# A nanobody against a bacterial HPt domain-containing protein

## The starting design and its site

The starting design was a 112-residue nanobody that lay against a helical face of a bacterial HPt domain-containing protein. All complexes described here were modelled, and all binding outcomes were predicted from them rather than measured. Residues are numbered sequentially along each chain, not by an antibody scheme.

Target sequence: MITDNDMPQGKKIIIRVDSDLEDLIPGFLENRRRDITAIFEALERSDYDYIAGTGHTMKGVGGGYGFDAITDIGGSIEAAAQQKDPVKIKHCLDELSNYLQCIEIVFEPG

Starting nanobody: EVQLVESGGGLVQAGGSLRLSCVASGITLKNKIMAWYRQPPGNERDWVATIVDEYAAYADSVKGRFTVSRDNAKNTLYLQMNSLEPEDTATYYCWDLGNDIWGQGTLVTVSS

At the centre of the site, target I36, F40 and L93 formed a hydrophobic patch. Binder I33 in CDR1 touched all three, while binder W47, T50, W95 and L97 gathered around target F40. CDR2 followed the target helix from E30 to T37, where binder D53 formed a salt bridge with target R33. In the framework, binder K63 paired with target E41, which also lay near the like-charged binder D60.

## CDR1 and the hydrophobic patch

The first variant carried N31G. Binder N31 had rested against target Q101 and made backbone hydrogen bonds to target S97 and Q101. After N31G, the predicted affinity for the target was higher, and this variant became the running best. The glycine kept only the bond to S97, so the contacts did not explain the gain. Glycine may have accommodated the loop's backbone shape more easily.

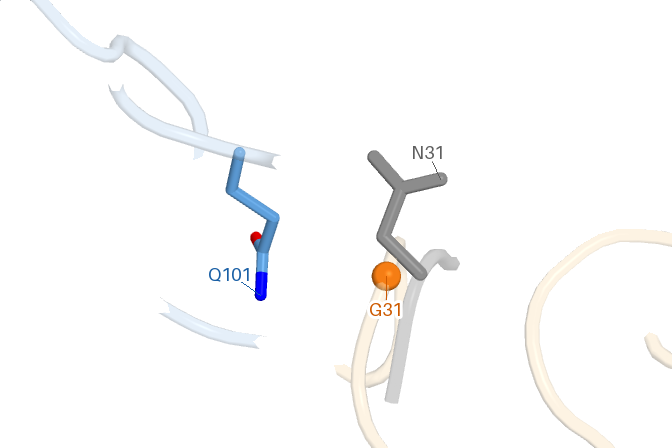
The N31G mutation beside target Q101, with the old side chain in gray, the new one in orange and target residues in blue. Each close-up shows one of several predicted models, with close polar atoms joined by dashes; a bond that most other predictions lack is treated as absent in the text.

I33E placed a carboxylate where binder I33 had touched target I36, F40, L93 and S97. With I33E, the modelled binder appeared to bind far less tightly, and the mutation was dropped. The nanobody adopted a different pose, in which the glutamate hydrogen-bonded to target N31, formed a salt bridge with target R32 and touched target V61. Burying a charge in the original hydrophobic patch was probably too costly.

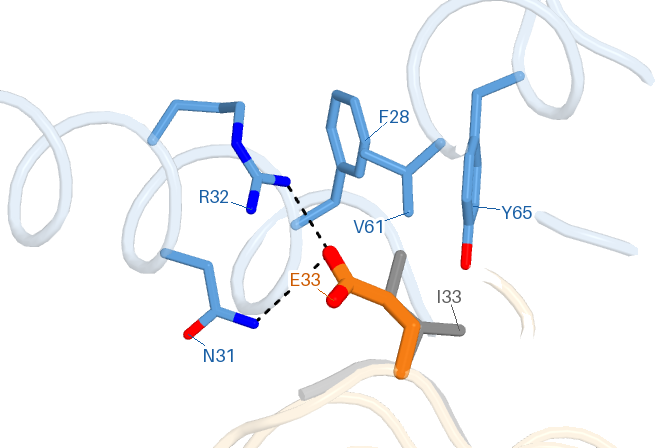
I33E with target F28, N31, R32, V61 and Y65, the earlier binder superposed on the variant's pose.

K32I replaced a CDR1 lysine that only grazed target S97, N98 and Q101. Next to the running best, the K32I variant was predicted to bind about equally well, and it was not kept. The isoleucine brushed only Q101, and binder V52 lost its contact with target R33. The lysine's light contacts seemed to contribute little in this design.

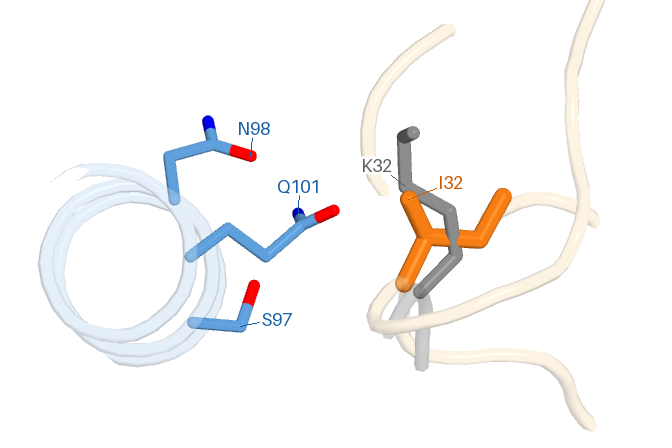
K32I beside target S97, N98 and Q101.

I33H put an imidazole ring in place of the binder isoleucine lying on target I36, F40, L93 and S97. With I33H, computed binding came out far weaker than for the running best, so isoleucine stayed. The variant could not be placed reliably on the target. A flat, polar ring was probably a poor substitute for an aliphatic side chain on this largely nonpolar surface.

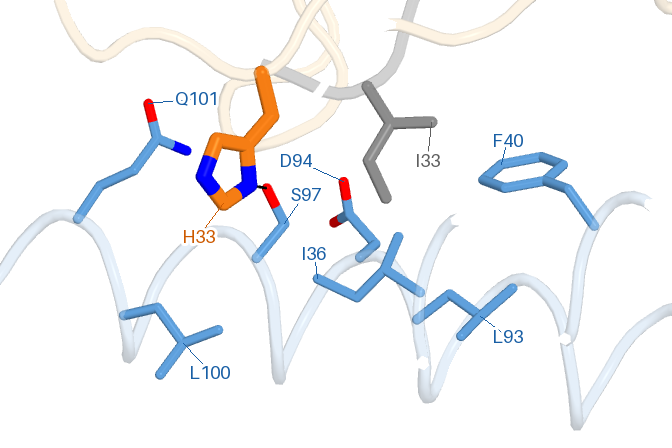
I33H among target I36, F40, L93, D94, S97, L100 and Q101.

## CDR2 along the target helix

V52L lengthened a CDR2 side chain that touched target R33 and I36. After V52L, the predicted affinity was about the same, and the running best was unchanged. Leucine kept both contacts and also reached target S97, while binder Y37 gained a hydrogen bond to target E44. However, binder G31 lost its bond to S97, binder I33 lost contact with target F40, and binder D53 no longer packed against target R33. These gains and losses may have cancelled.

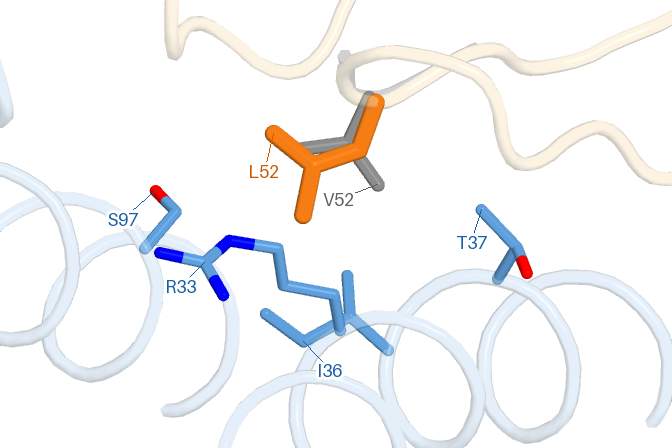
V52L with target R33, I36, T37 and S97.

T28N+V52L combined the same replacement of the valine on target R33 and I36 with a mutation of binder T28, which lightly brushed target D6. With T28N+V52L, the modelled binder appeared to bind about as tightly as the running best, and the pair was set aside. Binder N28 made no lasting target contact. The leucine again reached target S97 as binder G31 lost its bond there, suggesting another even exchange.

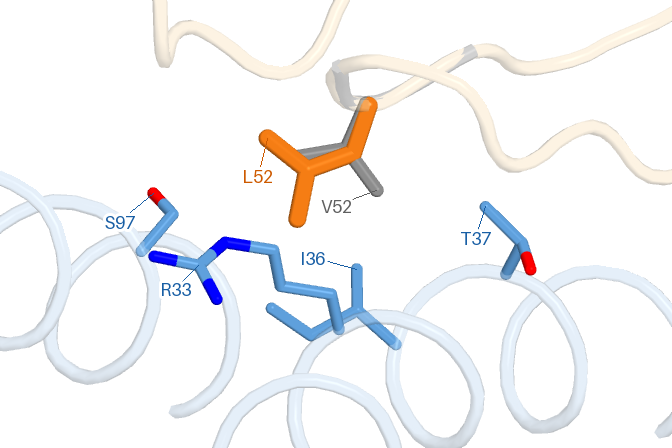
The V52L mutation of T28N+V52L, with target R33, I36, T37 and S97.

V52L+Y55F paired the leucine with removal of the hydroxyl from binder Y55. That tyrosine had hydrogen-bonded to target E30 and lain across target E30, R33 and R34. Next to the running best, this variant was predicted to bind better, and both mutations were carried forward alongside N31G.

Phenylalanine kept the ring contacts without the hydrogen bond, and leucine added target S97. As with V52L alone, binder Y37 gained its bond to target E44, while binder G31 and I33 lost their respective links to target S97 and F40. Since V52L alone had been neutral, Y55F seemed to tip the balance in this background, perhaps because an exposed hydrogen bond gains little in competition with water.

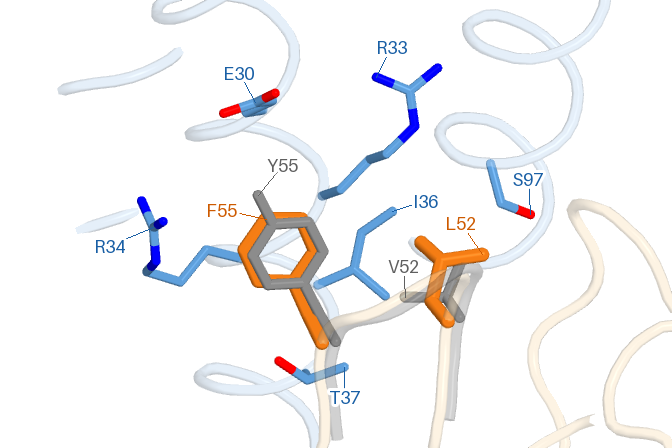
V52L+Y55F against target E30, R33, R34, I36, T37 and S97.

## Side chains across the three loops

I33F+G98I enlarged two binder residues: I33, now on target I36, L93 and S97, and G98 in CDR3, which just reached target D94. With I33F+G98I, computed binding came out far weaker than for the running best, and neither mutation was kept. No dependable pose emerged. Both new side chains were hydrophobic, so excess bulk was a plausible cause, although their effects could not be separated.

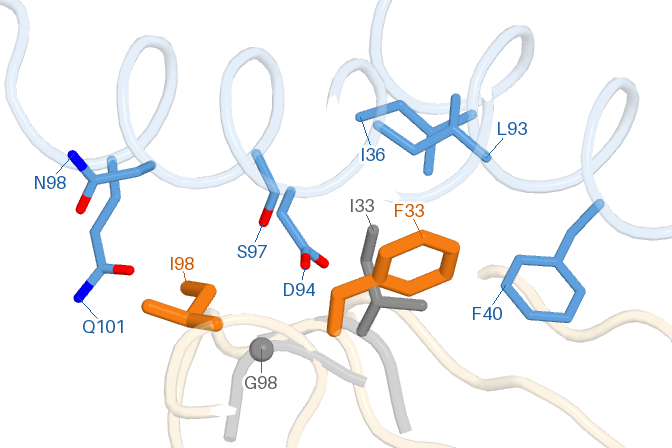
I33F+G98I with target I36, F40, L93, D94, S97, N98 and Q101.

F55Y+N99T restored the hydroxyl to the ring on target E30, R33 and R34, and changed binder N99, which had no persistent target contact. After F55Y+N99T, the predicted affinity was about the same, and the running best stood. The hydrogen bond to target E30 returned, while binder T99 found no regular partner. Either ring therefore seemed acceptable at position 55, which cautioned against attributing much to the hydroxyl.

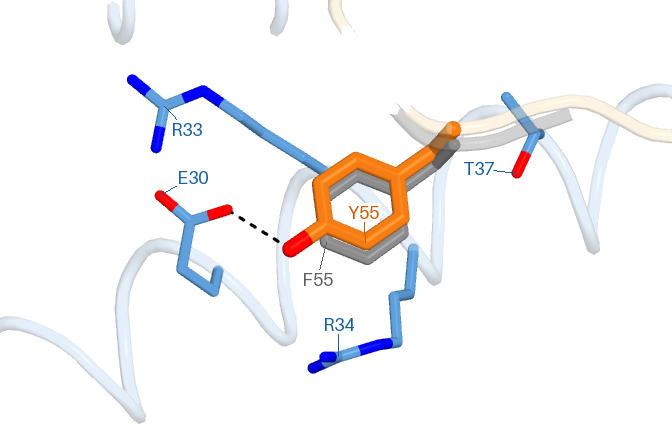
F55Y beside target E30, R33, R34 and T37.

I33H was then made in the background containing L52 and F55, where the binder's isoleucine contacted target I36, L93 and S97. With I33H, the modelled binder appeared to bind far less tightly, and the mutation was discarded. Its placement was again uncertain. The changes in CDR2 had apparently made the patch no more accepting of a polar ring.

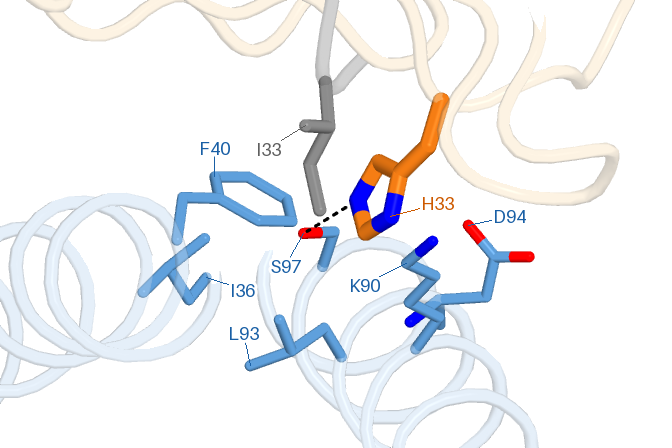
I33H with target I36, F40, K90, L93, D94 and S97.

F55R exchanged the binder ring spanning target E30, R33 and R34 for a flexible, positively charged side chain. Next to the running best, the F55R variant was predicted to bind far worse, and it was not retained. The model gave no trustworthy pose. Although arginine could in principle pair with E30, it would also sit near two target arginines, and repulsion may have compounded the loss of aromatic packing.

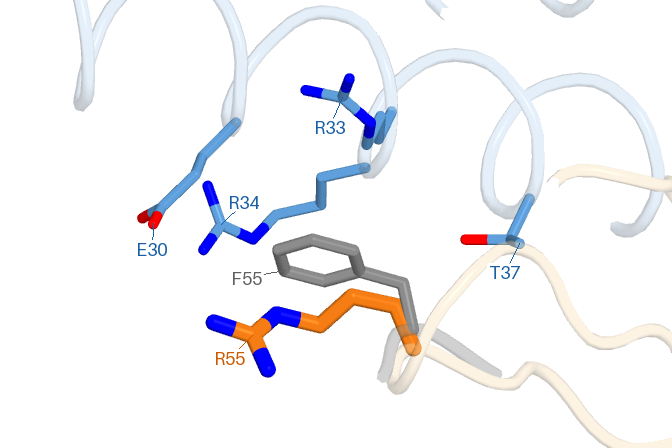
F55R superposed on the earlier design's pose, with target E30, R33, R34 and T37.

## The CDR3 and CDR2 flanks

G98F added an aromatic ring where the binder's glycine had only skimmed target D94. With G98F, computed binding came out far weaker than for the running best, so glycine remained. The phenylalanine made fuller contact with D94, which did not itself explain the decline. The ring may have shielded the carboxylate from water, or the loop may have needed a backbone conformation favored by glycine.

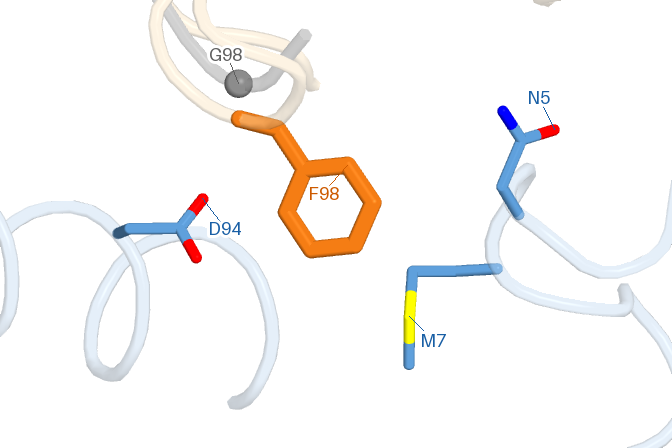
G98F with target N5, M7 and D94.

D53Q neutralized and lengthened the binder aspartate that lay against target R33 and formed a salt bridge with it. After D53Q, the predicted affinity was far lower, and the mutation was dropped. The complex had no well-defined arrangement. Glutamine can form hydrogen bonds but cannot supply a countercharge, so the ion pair probably helped to anchor CDR2.

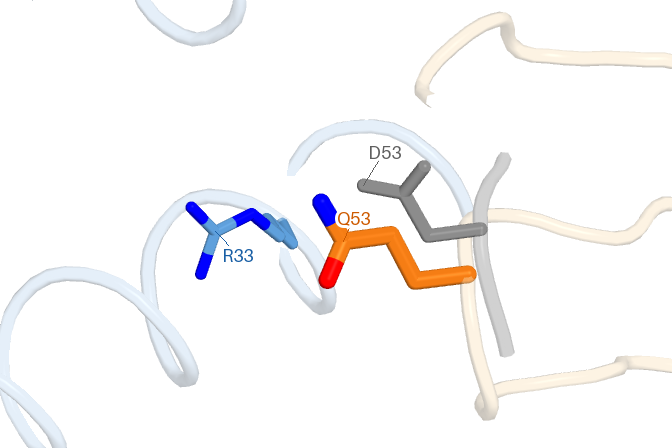
D53Q beside target R33.

K30T+G98Q changed binder K30, which made a backbone hydrogen bond to target Q101, and the glycine beside target D94. With K30T+G98Q, the modelled binder appeared to bind less tightly, and the pair was not kept. Threonine preserved the backbone bond, and glutamine settled against D94, but binder D53 lost its packing against target R33. A cost from replacing glycine would agree with G98F, although K30T could also have contributed.

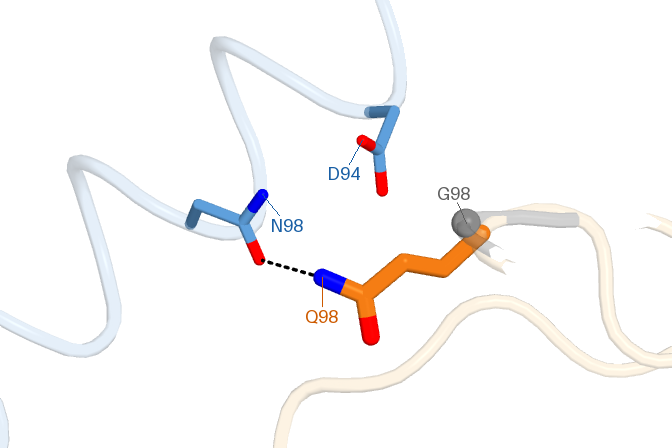
G98Q beside target D94 and N98.

F55N substituted a small amide for the binder ring on target E30, R33 and R34. Next to the running best, the F55N variant was predicted to bind far worse, and phenylalanine stayed. The pose shifted, the asparagine held no stable target contact, and binder D53 ceased to pack against target R33. Taken with the tyrosine and arginine variants, this suggested that position 55 needed a broad ring to cover the aliphatic portions of the target's charged side chains.

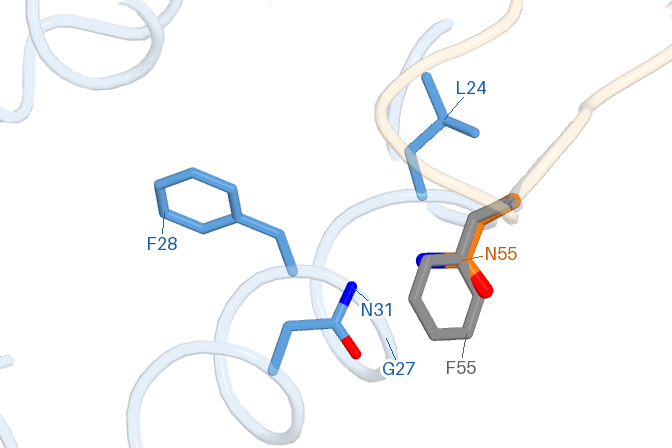
F55N with target L24, G27, F28 and N31, the earlier binder superposed on the variant's pose.

G98Y introduced a hydroxyl-bearing ring at the CDR3 glycine that grazed target D94. With G98Y, computed binding came out far weaker than for the running best, which remained in place. The tyrosine lay against D94, and binder E54 was no longer close to the like-charged target E30. Neither change accounted for the result, but its resemblance to G98F suggested that this part of the loop tolerated bulk poorly.

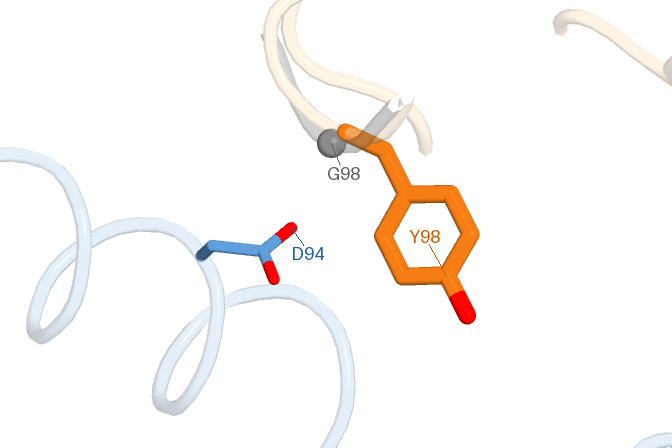
G98Y beside target D94.

D53S+G98L shortened the binder's salt-bridge partner for target R33 and put leucine at the glycine next to target D94. After D53S+G98L, the predicted affinity was far lower, and both mutations were discarded. No reliable binding geometry was found. The lost charge and the added bulk were both plausible causes, since single mutations had shown each position to be sensitive.

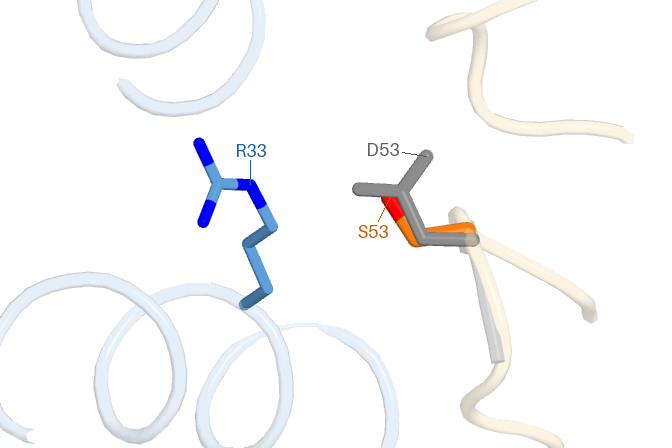
The D53S mutation of D53S+G98L, beside target R33.

D53N+G98A made smaller changes to the same binder residues, facing target R33 and D94 respectively. With D53N+G98A, the modelled binder appeared to bind far less tightly, and the running best was retained. The pose was again unresolved. Asparagine has nearly the shape of aspartate, so the result fitted a need for negative charge, although the alanine's methyl group might also have been responsible.

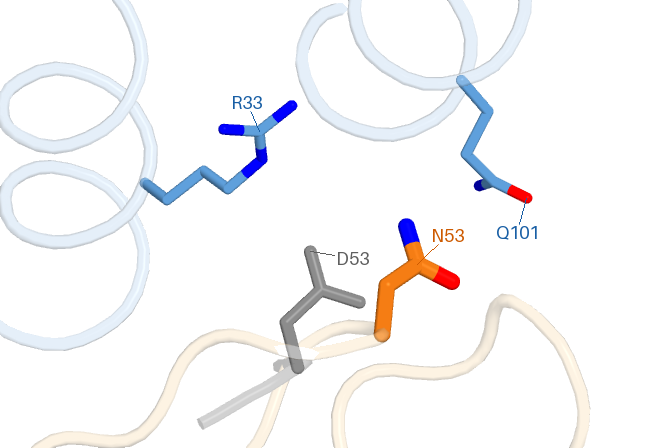
The D53N mutation of D53N+G98A, with target R33 and Q101.

A56P placed proline in CDR2, at an alanine that made only glancing contact with target T37. Next to the running best, the A56P variant was predicted to bind better, and the mutation was kept. Proline touched T37 just as lightly, but neighbouring binder F55 gained a backbone hydrogen bond to that threonine, and binder E54 no longer sat near target E30. By restricting the backbone, proline probably favored a loop shape that suited the helix.

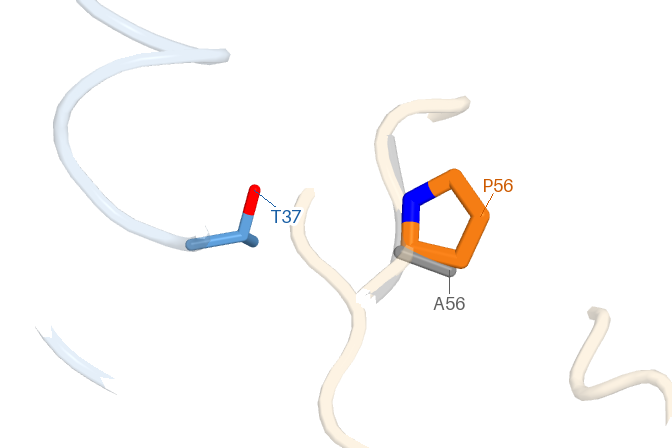
A56P beside target T37.

## The interface as a whole

The best design overall carried N31G+V52L+Y55F+A56P. It was predicted to bind far better than the starting nanobody, and its interface was modelled with confidence.

Final nanobody: EVQLVESGGGLVQAGGSLRLSCVASGITLKGKIMAWYRQPPGNERDWVATILDEFPAYADSVKGRFTVSRDNAKNTLYLQMNSLEPEDTATYYCWDLGNDIWGQGTLVTVSS

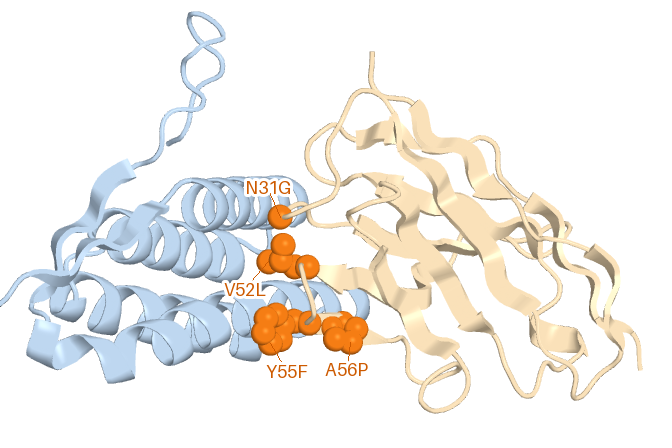
The whole final complex, with the target in pale blue, the binder in pale orange and the side chains that differ from the start as orange spheres.

The predictions favored a hydrophobic centre on this target. Binder I33 covered target I36, L93 and S97, with L52 beside it, although valine at 52 served about as well in a direct comparison. Binder W47, T50, W95 and L97 surrounded target F40, while binder Y37 and K63 made polar contacts with target E44 and E41. These six binder positions were never mutated, so their preferences remained untested.

Around that centre, the predictions favored aspartate at binder position 53 to pair with target R33, phenylalanine or tyrosine at 55 to cover target E30, R33 and R34, and proline at 56, apparently to shape the loop. Glycine was preferred at binder positions 31 and 98, even though larger residues there touched more of the target. The changes they disfavored in the binder were a charged or polar side chain at 33, loss of the negative charge at 53, loss of the aromatic ring at 55, and added bulk at 98.